# Reshaping a nanobody against a DJ-1/PfpI family protein

The target, a DJ-1/PfpI family protein from Pseudomonadota (possibly a single domain): MSPPRPHQVVAIAYDRLCTFEFGCVTELFALERPELGVDWYRFAVCAIEPGPLRAAGGITVSAPHKLAMLDRADTIIIPGWRDPDELPPAALLKKLRAAYARGARLCSIC

The starting nanobody, numbered sequentially like the target: DVQLQESGGGLVQAGGSLRLSCAASGSLLSFDYLGWWRQAPGKEREFVARINPADYTYLADSVKGRFTISIDSAENTLALQMNRLKPEDTAVYYCFAWDDGDYWGQGTQVTVSS

Predicted starting complex, target first:
Amino acid sequence: MSPPRPHQVVAIAYDRLCTFEFGCVTELFALERPELGVDWYRFAVCAIEPGPLRAAGGITVSAPHKLAMLDRADTIIIPGWRDPDELPPAALLKKLRAAYARGARLCSIC
Amino acid sequence: DVQLQESGGGLVQAGGSLRLSCAASGSLLSFDYLGWWRQAPGKEREFVARINPADYTYLADSVKGRFTISIDSAENTLALQMNRLKPEDTAVYYCFAWDDGDYWGQGTQVTVSS
């Protein structure tokens, strides 16, 4: 029996984006599956910080959603991180702790 | 909730300098990001500079090498030092703070004459 609602996957986008890891996430989750006739997942991207998000090759990305989208996520994907010595924004950590407390799955790609 | 107020705008000749300040009613260090945006007549508001409390900065390419952003934690002010000003820098400059909510100042006019 199908679940009553689609599973919501949300990936974060951030400045100095690990572009390879982010690309892997979009290839896996953003591809449409029209041959299945059922939407088992919904996929969204949110920006975790204001302003331009730089990526490899001198490109800039923008995300359709803001940090509040994490409140709706059943799975949150963190595609790498720009600098292991840099703490994430406090607003992101607050959202991740709330997601963990409600039982959302937190995944990272290194 | 948090009030932001810019000062230091005005009229300056090309090649000149101005220093903008932004005062806040609450601690600036409580925000994840602070910054400056600007809006020229007939154009969309554009990003100028961003800083976080650990002094990581990001400047738009158009101002890189000419502008410097900084926080004075003792005075609880955000500053934008603008050097080698050009006529295309003419705009209303807005102080910006972010903690998952957007907080904007009222703006201060900077006019650079040729």

Every complex here is modeled, and every binding outcome is a prediction rather than a measurement.

## The three binding loops

Is it beneficial, detrimental or neutral to put asparagine in place of the binder's Tyr56, glutamine in place of Tyr58 and tyrosine in place of Trp98?

Prediction: Very detrimental. The original rings lie against the target: Tyr56 on Glu86, Tyr58 on Pro52 and Arg54, and Trp98 on Glu49, Pro50 and Ala91. Shrinking all three may remove too much surface, though the variant yields no reliable complex to inspect.

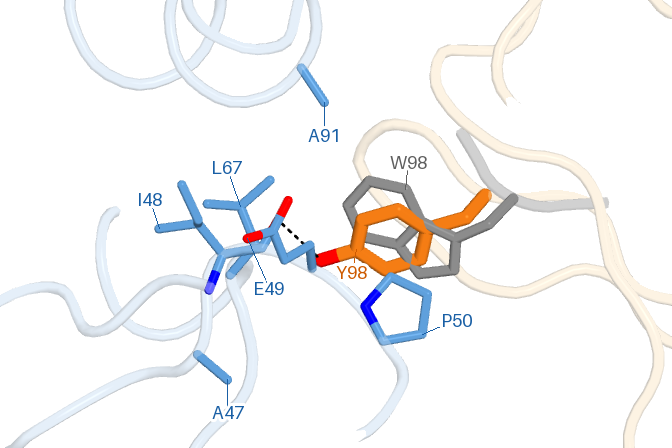
Tyrosine in place of Trp98 near target Glu49, Pro50 and Ala91, with the old side chain gray, the new one orange and target residues blue. Dashes in these pictures mark polar contacts in a single prediction; the text goes by what most predictions agree on, which may be fewer bonds.

Would phenylalanine in place of Asp32, arginine in place of Tyr56 and valine in place of Trp98 make a stronger or weaker candidate?

Prediction: Much weaker, it seems, with no convincing placement. Asp32 hydrogen-bonds to the backbone of target Ala90 and Ala91, which a phenylalanine side chain cannot do. That may contribute, alongside the two lost rings.

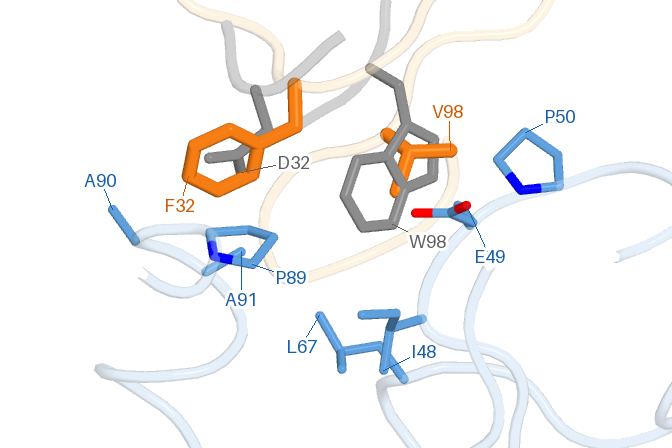
Phenylalanine in place of Asp32 and valine in place of Trp98, near target Pro50, Ala90 and Ala91.

Suppose we introduce arginine in place of Ala54, aspartate in place of Tyr56 and glutamine in place of Trp98. What happens to binding?

Prediction: It likely improves. Where alanine made no lasting contact, the binder's Arg54 forms a salt bridge with target Glu86. Asp56 gives up packing on Glu86 to pair with target Arg16, despite nearby Asp15, while Gln98 retains contact with Pro50. The new charge pairs plausibly help, and this becomes the working design.

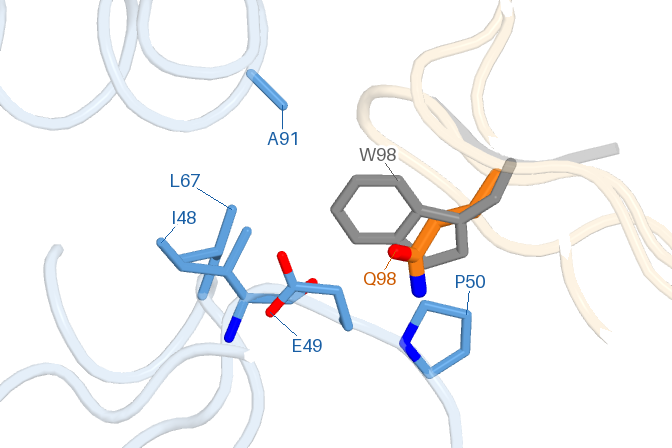
Glutamine in place of Trp98, near target Glu49, Pro50 and Ala91.

## CDR1 and CDR3

Is binding better with serine in place of Asp32, leucine in place of Tyr33, serine in place of the binder's Arg54 and tyrosine in place of Asp100?

Prediction: No, far worse, and the complex is uncertain. Tyr33 normally covers target Ile48, Glu49, Pro50 and Pro89, a broad patch that leucine may fill poorly. The swaps also remove the charges that pair with target Glu86 and Lys94.

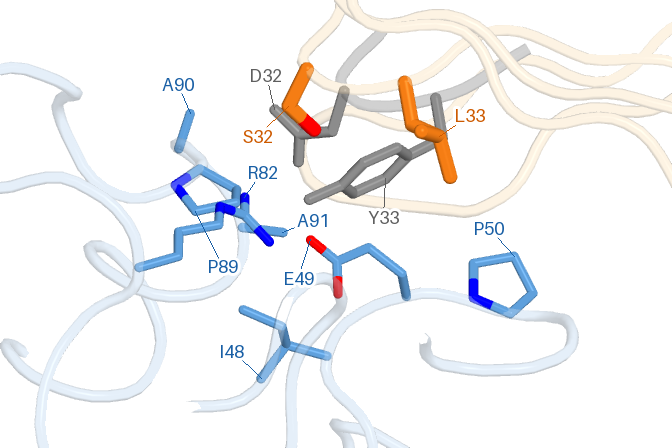
Leucine in place of Tyr33 and serine in place of Asp32, near target Pro50, Pro89 and Ala90.

Is the target held more firmly with phenylalanine in place of Tyr33, arginine in place of Tyr58 and serine in place of Asp100?

Prediction: No, less firmly. Phe33 keeps most of the packing but loses target Ile48 and the hydrogen bond to Glu49. Arg58 pairs with target Asp15, yet sits beside the similarly charged target Arg54. Ser100 forfeits the salt bridge to Lys94 and merely grazes Ala91.

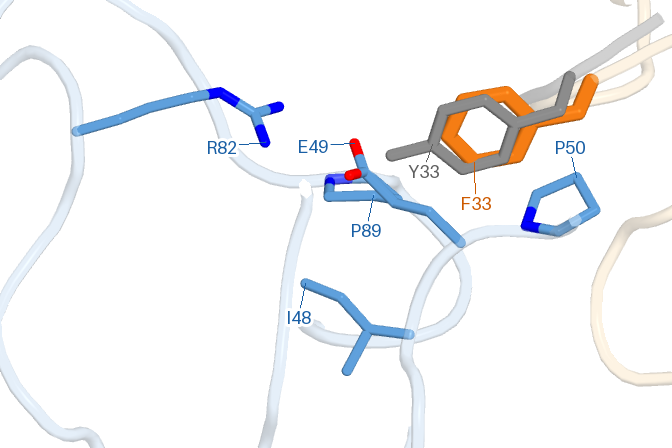
Phenylalanine in place of Tyr33, near target Ile48, Glu49, Pro50 and Pro89.

What is the effect of tyrosine in place of Asp55 and glutamate in place of Asp100?

Prediction: Favorable: binding improves. Asp55 had no stable partner, whereas Tyr55 rests on target Glu86 and hydrogen-bonds to the Leu87 backbone. Glutamate's extra carbon appears to let it keep the Lys94 salt bridge while packing against Ala91 and Lys94. Both swaps join the working design.

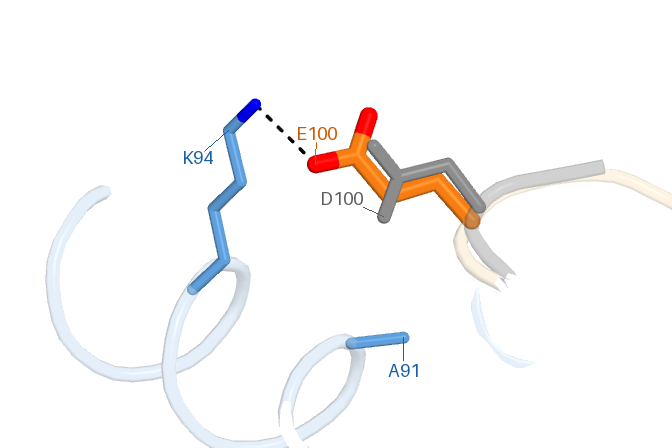
Glutamate in place of Asp100, near target Ala91 and Lys94.

## Around CDR2

Which label fits glutamine in place of Tyr55, asparagine in place of Asp56 and proline in place of Asp99: beneficial, detrimental or neutral?

Prediction: Strongly detrimental. Gln55 loses the contacts with target Glu86 and Leu87. Uncharged Asn56 loses the salt bridges that aspartate makes in the working design, to target Arg16 and Arg54. Position 99 only brushes Ala91 either way, so the CDR2 losses are the likelier cause.

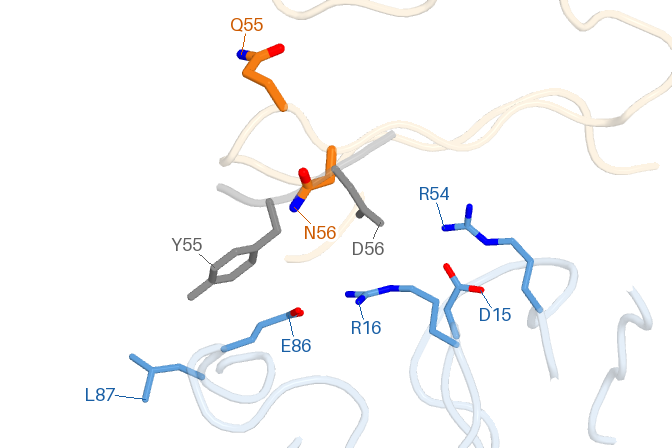
Asparagine in place of Asp56 and glutamine in place of Tyr55, near target Arg16, Arg54, Glu86 and Leu87.

Is the candidate stronger or weaker with glutamate in place of Asp32, methionine in place of Arg50 and serine in place of the binder's Arg54?

Prediction: Far weaker, it seems, with no dependable binding position. Arg50 pairs with target Asp15 and hydrogen-bonds to the backbone of Pro50 and Pro52. Methionine has length but neither the charge nor the donors, making it one plausible culprit.

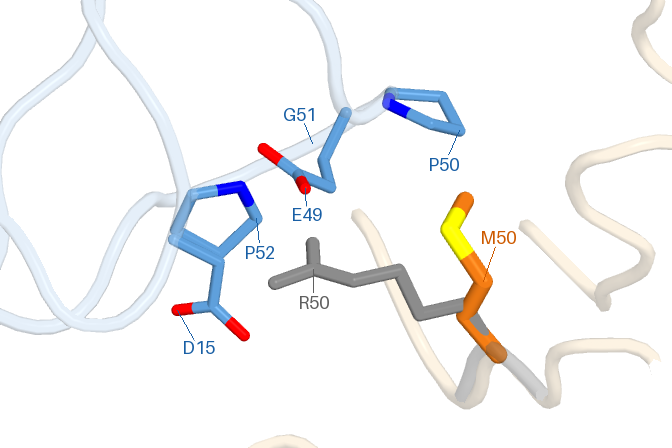
Methionine in place of Arg50, overlaid on the earlier design's pose near target Asp15, Pro50 and Pro52.

Suppose the binder gets arginine in place of Tyr55 and isoleucine in place of Tyr58. How does binding respond?

Prediction: It probably weakens. Arg55 finds no lasting partner where tyrosine engaged target Glu86 and Leu87. Ile58 still touches target Arg54 but leaves Pro52, suggesting that a flat ring spans this pair better.

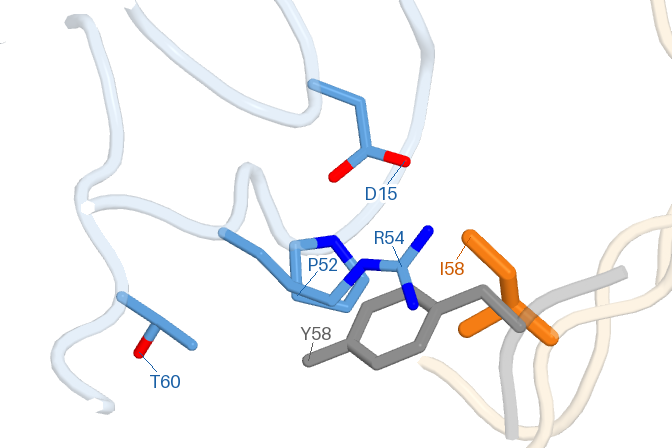
Isoleucine in place of Tyr58, near target Pro52 and Arg54.

Is binding better after glutamine in place of Arg50 and histidine in place of Thr57?

Prediction: No, it's worse. Gln50 offers a hydrogen bond to the target's Gly51 backbone, but surrenders the Asp15 salt bridge and the contacts with Glu49, Pro50 and Pro52. His57 loses only a faint touch on target Arg54, so position 50 probably matters more.

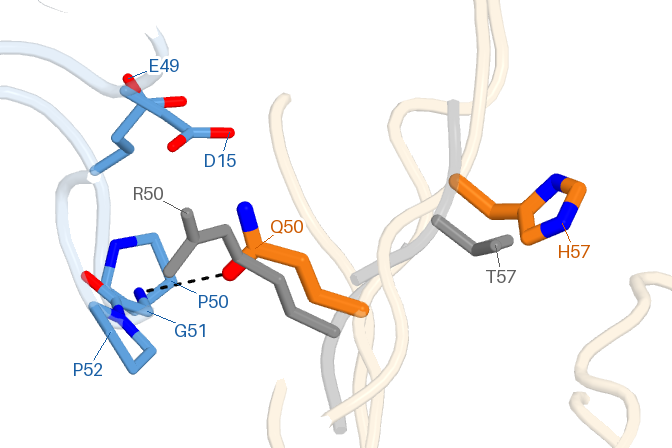
Glutamine in place of Arg50 and histidine in place of Thr57, near target Asp15, Pro50, Gly51 and Pro52.

## Charges and rings across the loops

Does the binder grip more firmly with arginine in place of Tyr55, leucine in place of Gln98, glutamine in place of Glu100 and asparagine in place of Asp102?

Prediction: No, much less firmly, and no credible complex emerges. Glu100 and Asp102 pair with target Lys94 and Lys66, and neutral amides cannot form those salt bridges. Tyr55's ring and Gln98, which rests on target Pro50, go too, so blame is hard to assign.

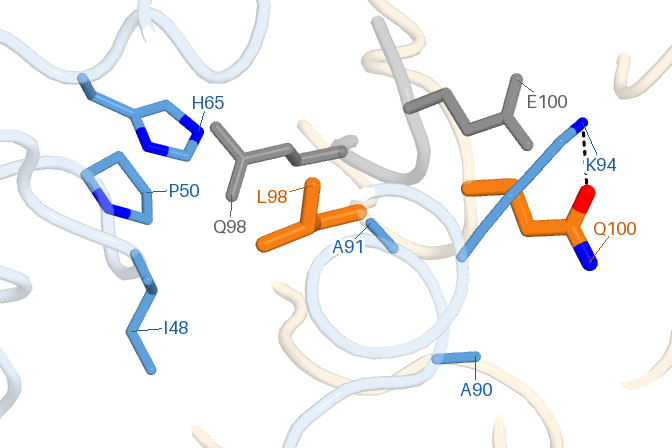
Glutamine in place of Glu100 and leucine in place of Gln98, near target Pro50, Ala91 and Lys94.

How would you characterize arginine in place of Tyr33, tyrosine in place of Asn52, valine in place of Asp56 and arginine in place of Tyr58?

Prediction: Highly unfavorable, with the binder's placement unresolved. Asn52 only skims target Glu86, but the other swaps remove two rings that pack on target prolines and the acid facing target Arg16 and Arg54. Those losses probably add up.

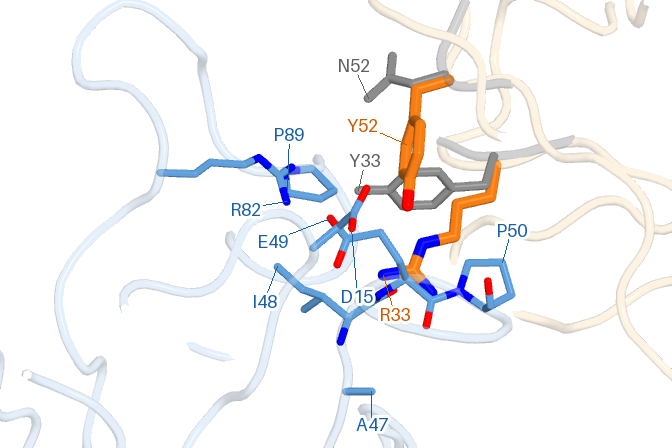
Arginine in place of Tyr33 and tyrosine in place of Asn52, overlaid on the earlier design's pose near target Glu49, Pro50 and Pro89.

Beneficial, detrimental or neutral: phenylalanine in place of Tyr33 and serine in place of Asp102?

Prediction: Roughly neutral. Phe33 preserves the ring's packing without the hydrogen bond to target Glu49. Ser102 lets go of Lys66, while Gln98 gains a hydrogen bond to the Ile48 backbone. Either the lost bonds matter little or the changes offset each other. The working design stays as it is.

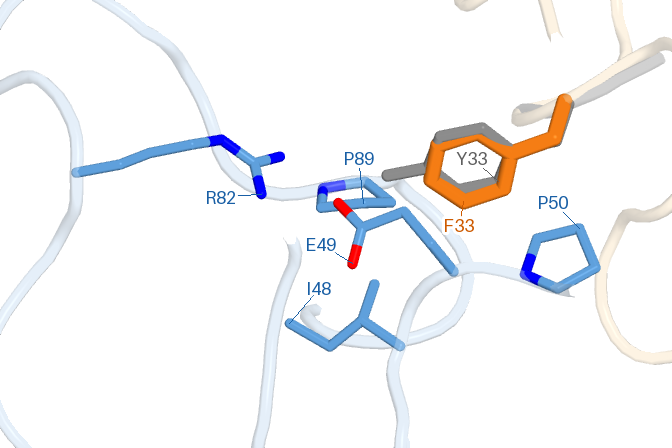
Phenylalanine in place of Tyr33, near target Ile48, Glu49, Pro50 and Pro89.

Would phenylalanine in place of both Tyr33 and Tyr58, aspartate in place of Asn52 and glutamate in place of Asp102 give a stronger or weaker candidate?

Prediction: Stronger, it seems. Both rings keep their packing, Glu102 retains the salt bridge to target Lys66, and Asp52 has no stable contact. The binder's Arg54 and Gln98 gain hydrogen bonds to the backbone of target Leu87 and Ile48, respectively. The contacts single out no one swap, and all four enter the working design.

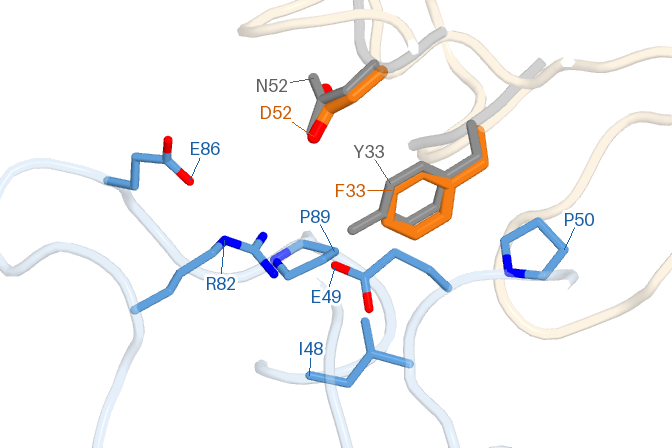
Phenylalanine in place of Tyr33 and aspartate in place of Asn52, near target Glu49, Pro50, Glu86 and Pro89.

## Facing target Glu86 and Leu87

Suppose we put tyrosine in place of Phe33, serine in place of the binder's Arg54 and aspartate in place of Phe58. What follows?

Prediction: Binding probably weakens sharply. The binder shifts, with Tyr33 leaving target Pro89 for Leu67 and Ala91. Ser54 loses the Leu87 hydrogen bond, Asp58 abandons target Pro52 and Arg54, and even Tyr55 loses its hold. Since Tyr33 served earlier working designs, the other swaps look more suspect.

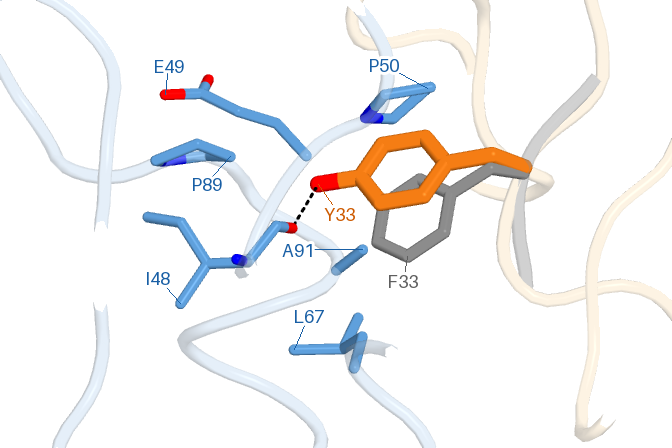
Tyrosine in place of Phe33, with the old binder overlaid on the new pose near target Ile48, Pro50, Leu67 and Ala91.

Is binding better with asparagine in place of Asp32, phenylalanine in place of the binder's Arg54, tryptophan in place of Tyr55 and aspartate in place of Glu100?

Prediction: No, much worse, with no trustworthy complex. The swaps alter both residues bonded to target Leu87 and shorten the acid at Lys94. They also neutralize Asp32, whose charge probably suits the backbone NH groups of target Ala90 and Ala91 at the start of a helix.

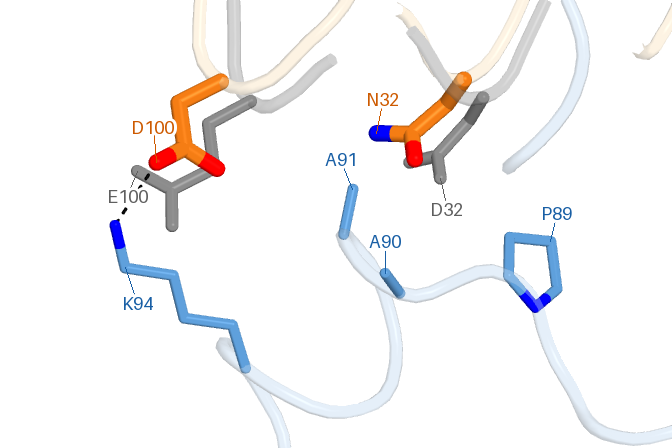
Asparagine in place of Asp32 and aspartate in place of Glu100, near target Ala90, Ala91 and Lys94.

Is the target bound more firmly with arginine in place of Tyr55 and serine in place of Thr57?

Prediction: No, less firmly. Arg55 forms a salt bridge with target Glu86 but approaches target Arg16 and Arg82, where repulsion may offset the gain. Positions 54 and 55 both lose their hydrogen bonds to target Leu87, and Ser57 drops a marginal contact with target Arg54.

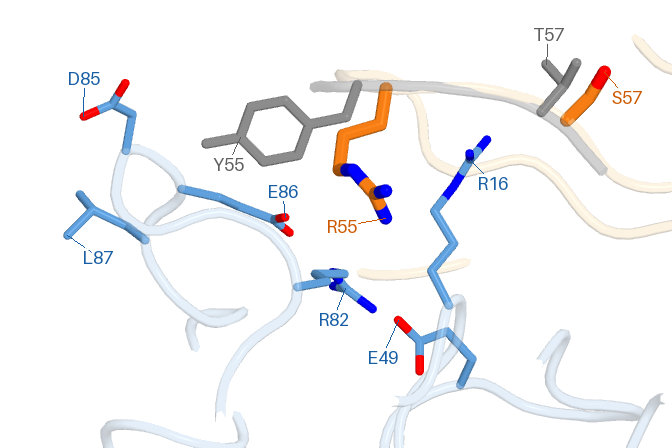
Arginine in place of Tyr55 and serine in place of Thr57, near target Arg16, Arg82, Glu86 and Leu87.

## What this target wants

The best design carries Phe33, Asp52, Arg54, Tyr55, Asp56, Phe58, Gln98, Glu100 and Glu102. It has a confidently modeled interface and is predicted to bind far better than the starting nanobody.

Its sequence: DVQLQESGGGLVQAGGSLRLSCAASGSLLSFDFLGWWRQAPGKEREFVARIDPRYDTFLADSVKGRFTISIDSAENTLALQMNRLKPEDTAVYYCFAQDEGEYWGQGTQVTVSS

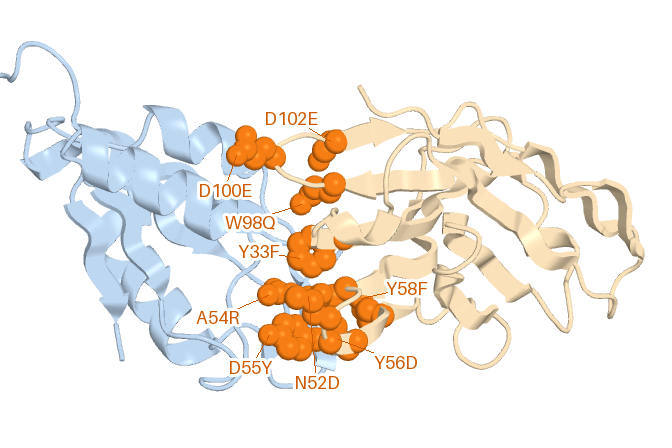
The final complex, with the target pale blue, the binder pale orange and side chains that differ from the start as orange spheres.

The predictions favor aromatic rings against the target's prolines: binder position 33 on Pro50 and Pro89, and position 58 on Pro52. Neither appears to need a hydroxyl. Binder Trp37, Phe47 and Phe96, never varied, add packing there, and glutamine suffices at 98.

Around this core, they favor matched charges: binder Arg50 with target Asp15, Asp56 with target Arg16 and Arg54, and Glu100 with target Lys94. An acid at 102 pairs with target Lys66 but seems less essential. The target's backbone matters too, with binder Asp32 engaging Ala90 and Ala91, and binder Arg54 and Tyr55 engaging Leu87.

The models argue against replacing Asp32 or Arg50, putting arginine at 55, giving up the rings at 33 and 58, or neutralizing the acids at 56 and 100. Because every design combines swaps, these preferences remain inferences about individual positions.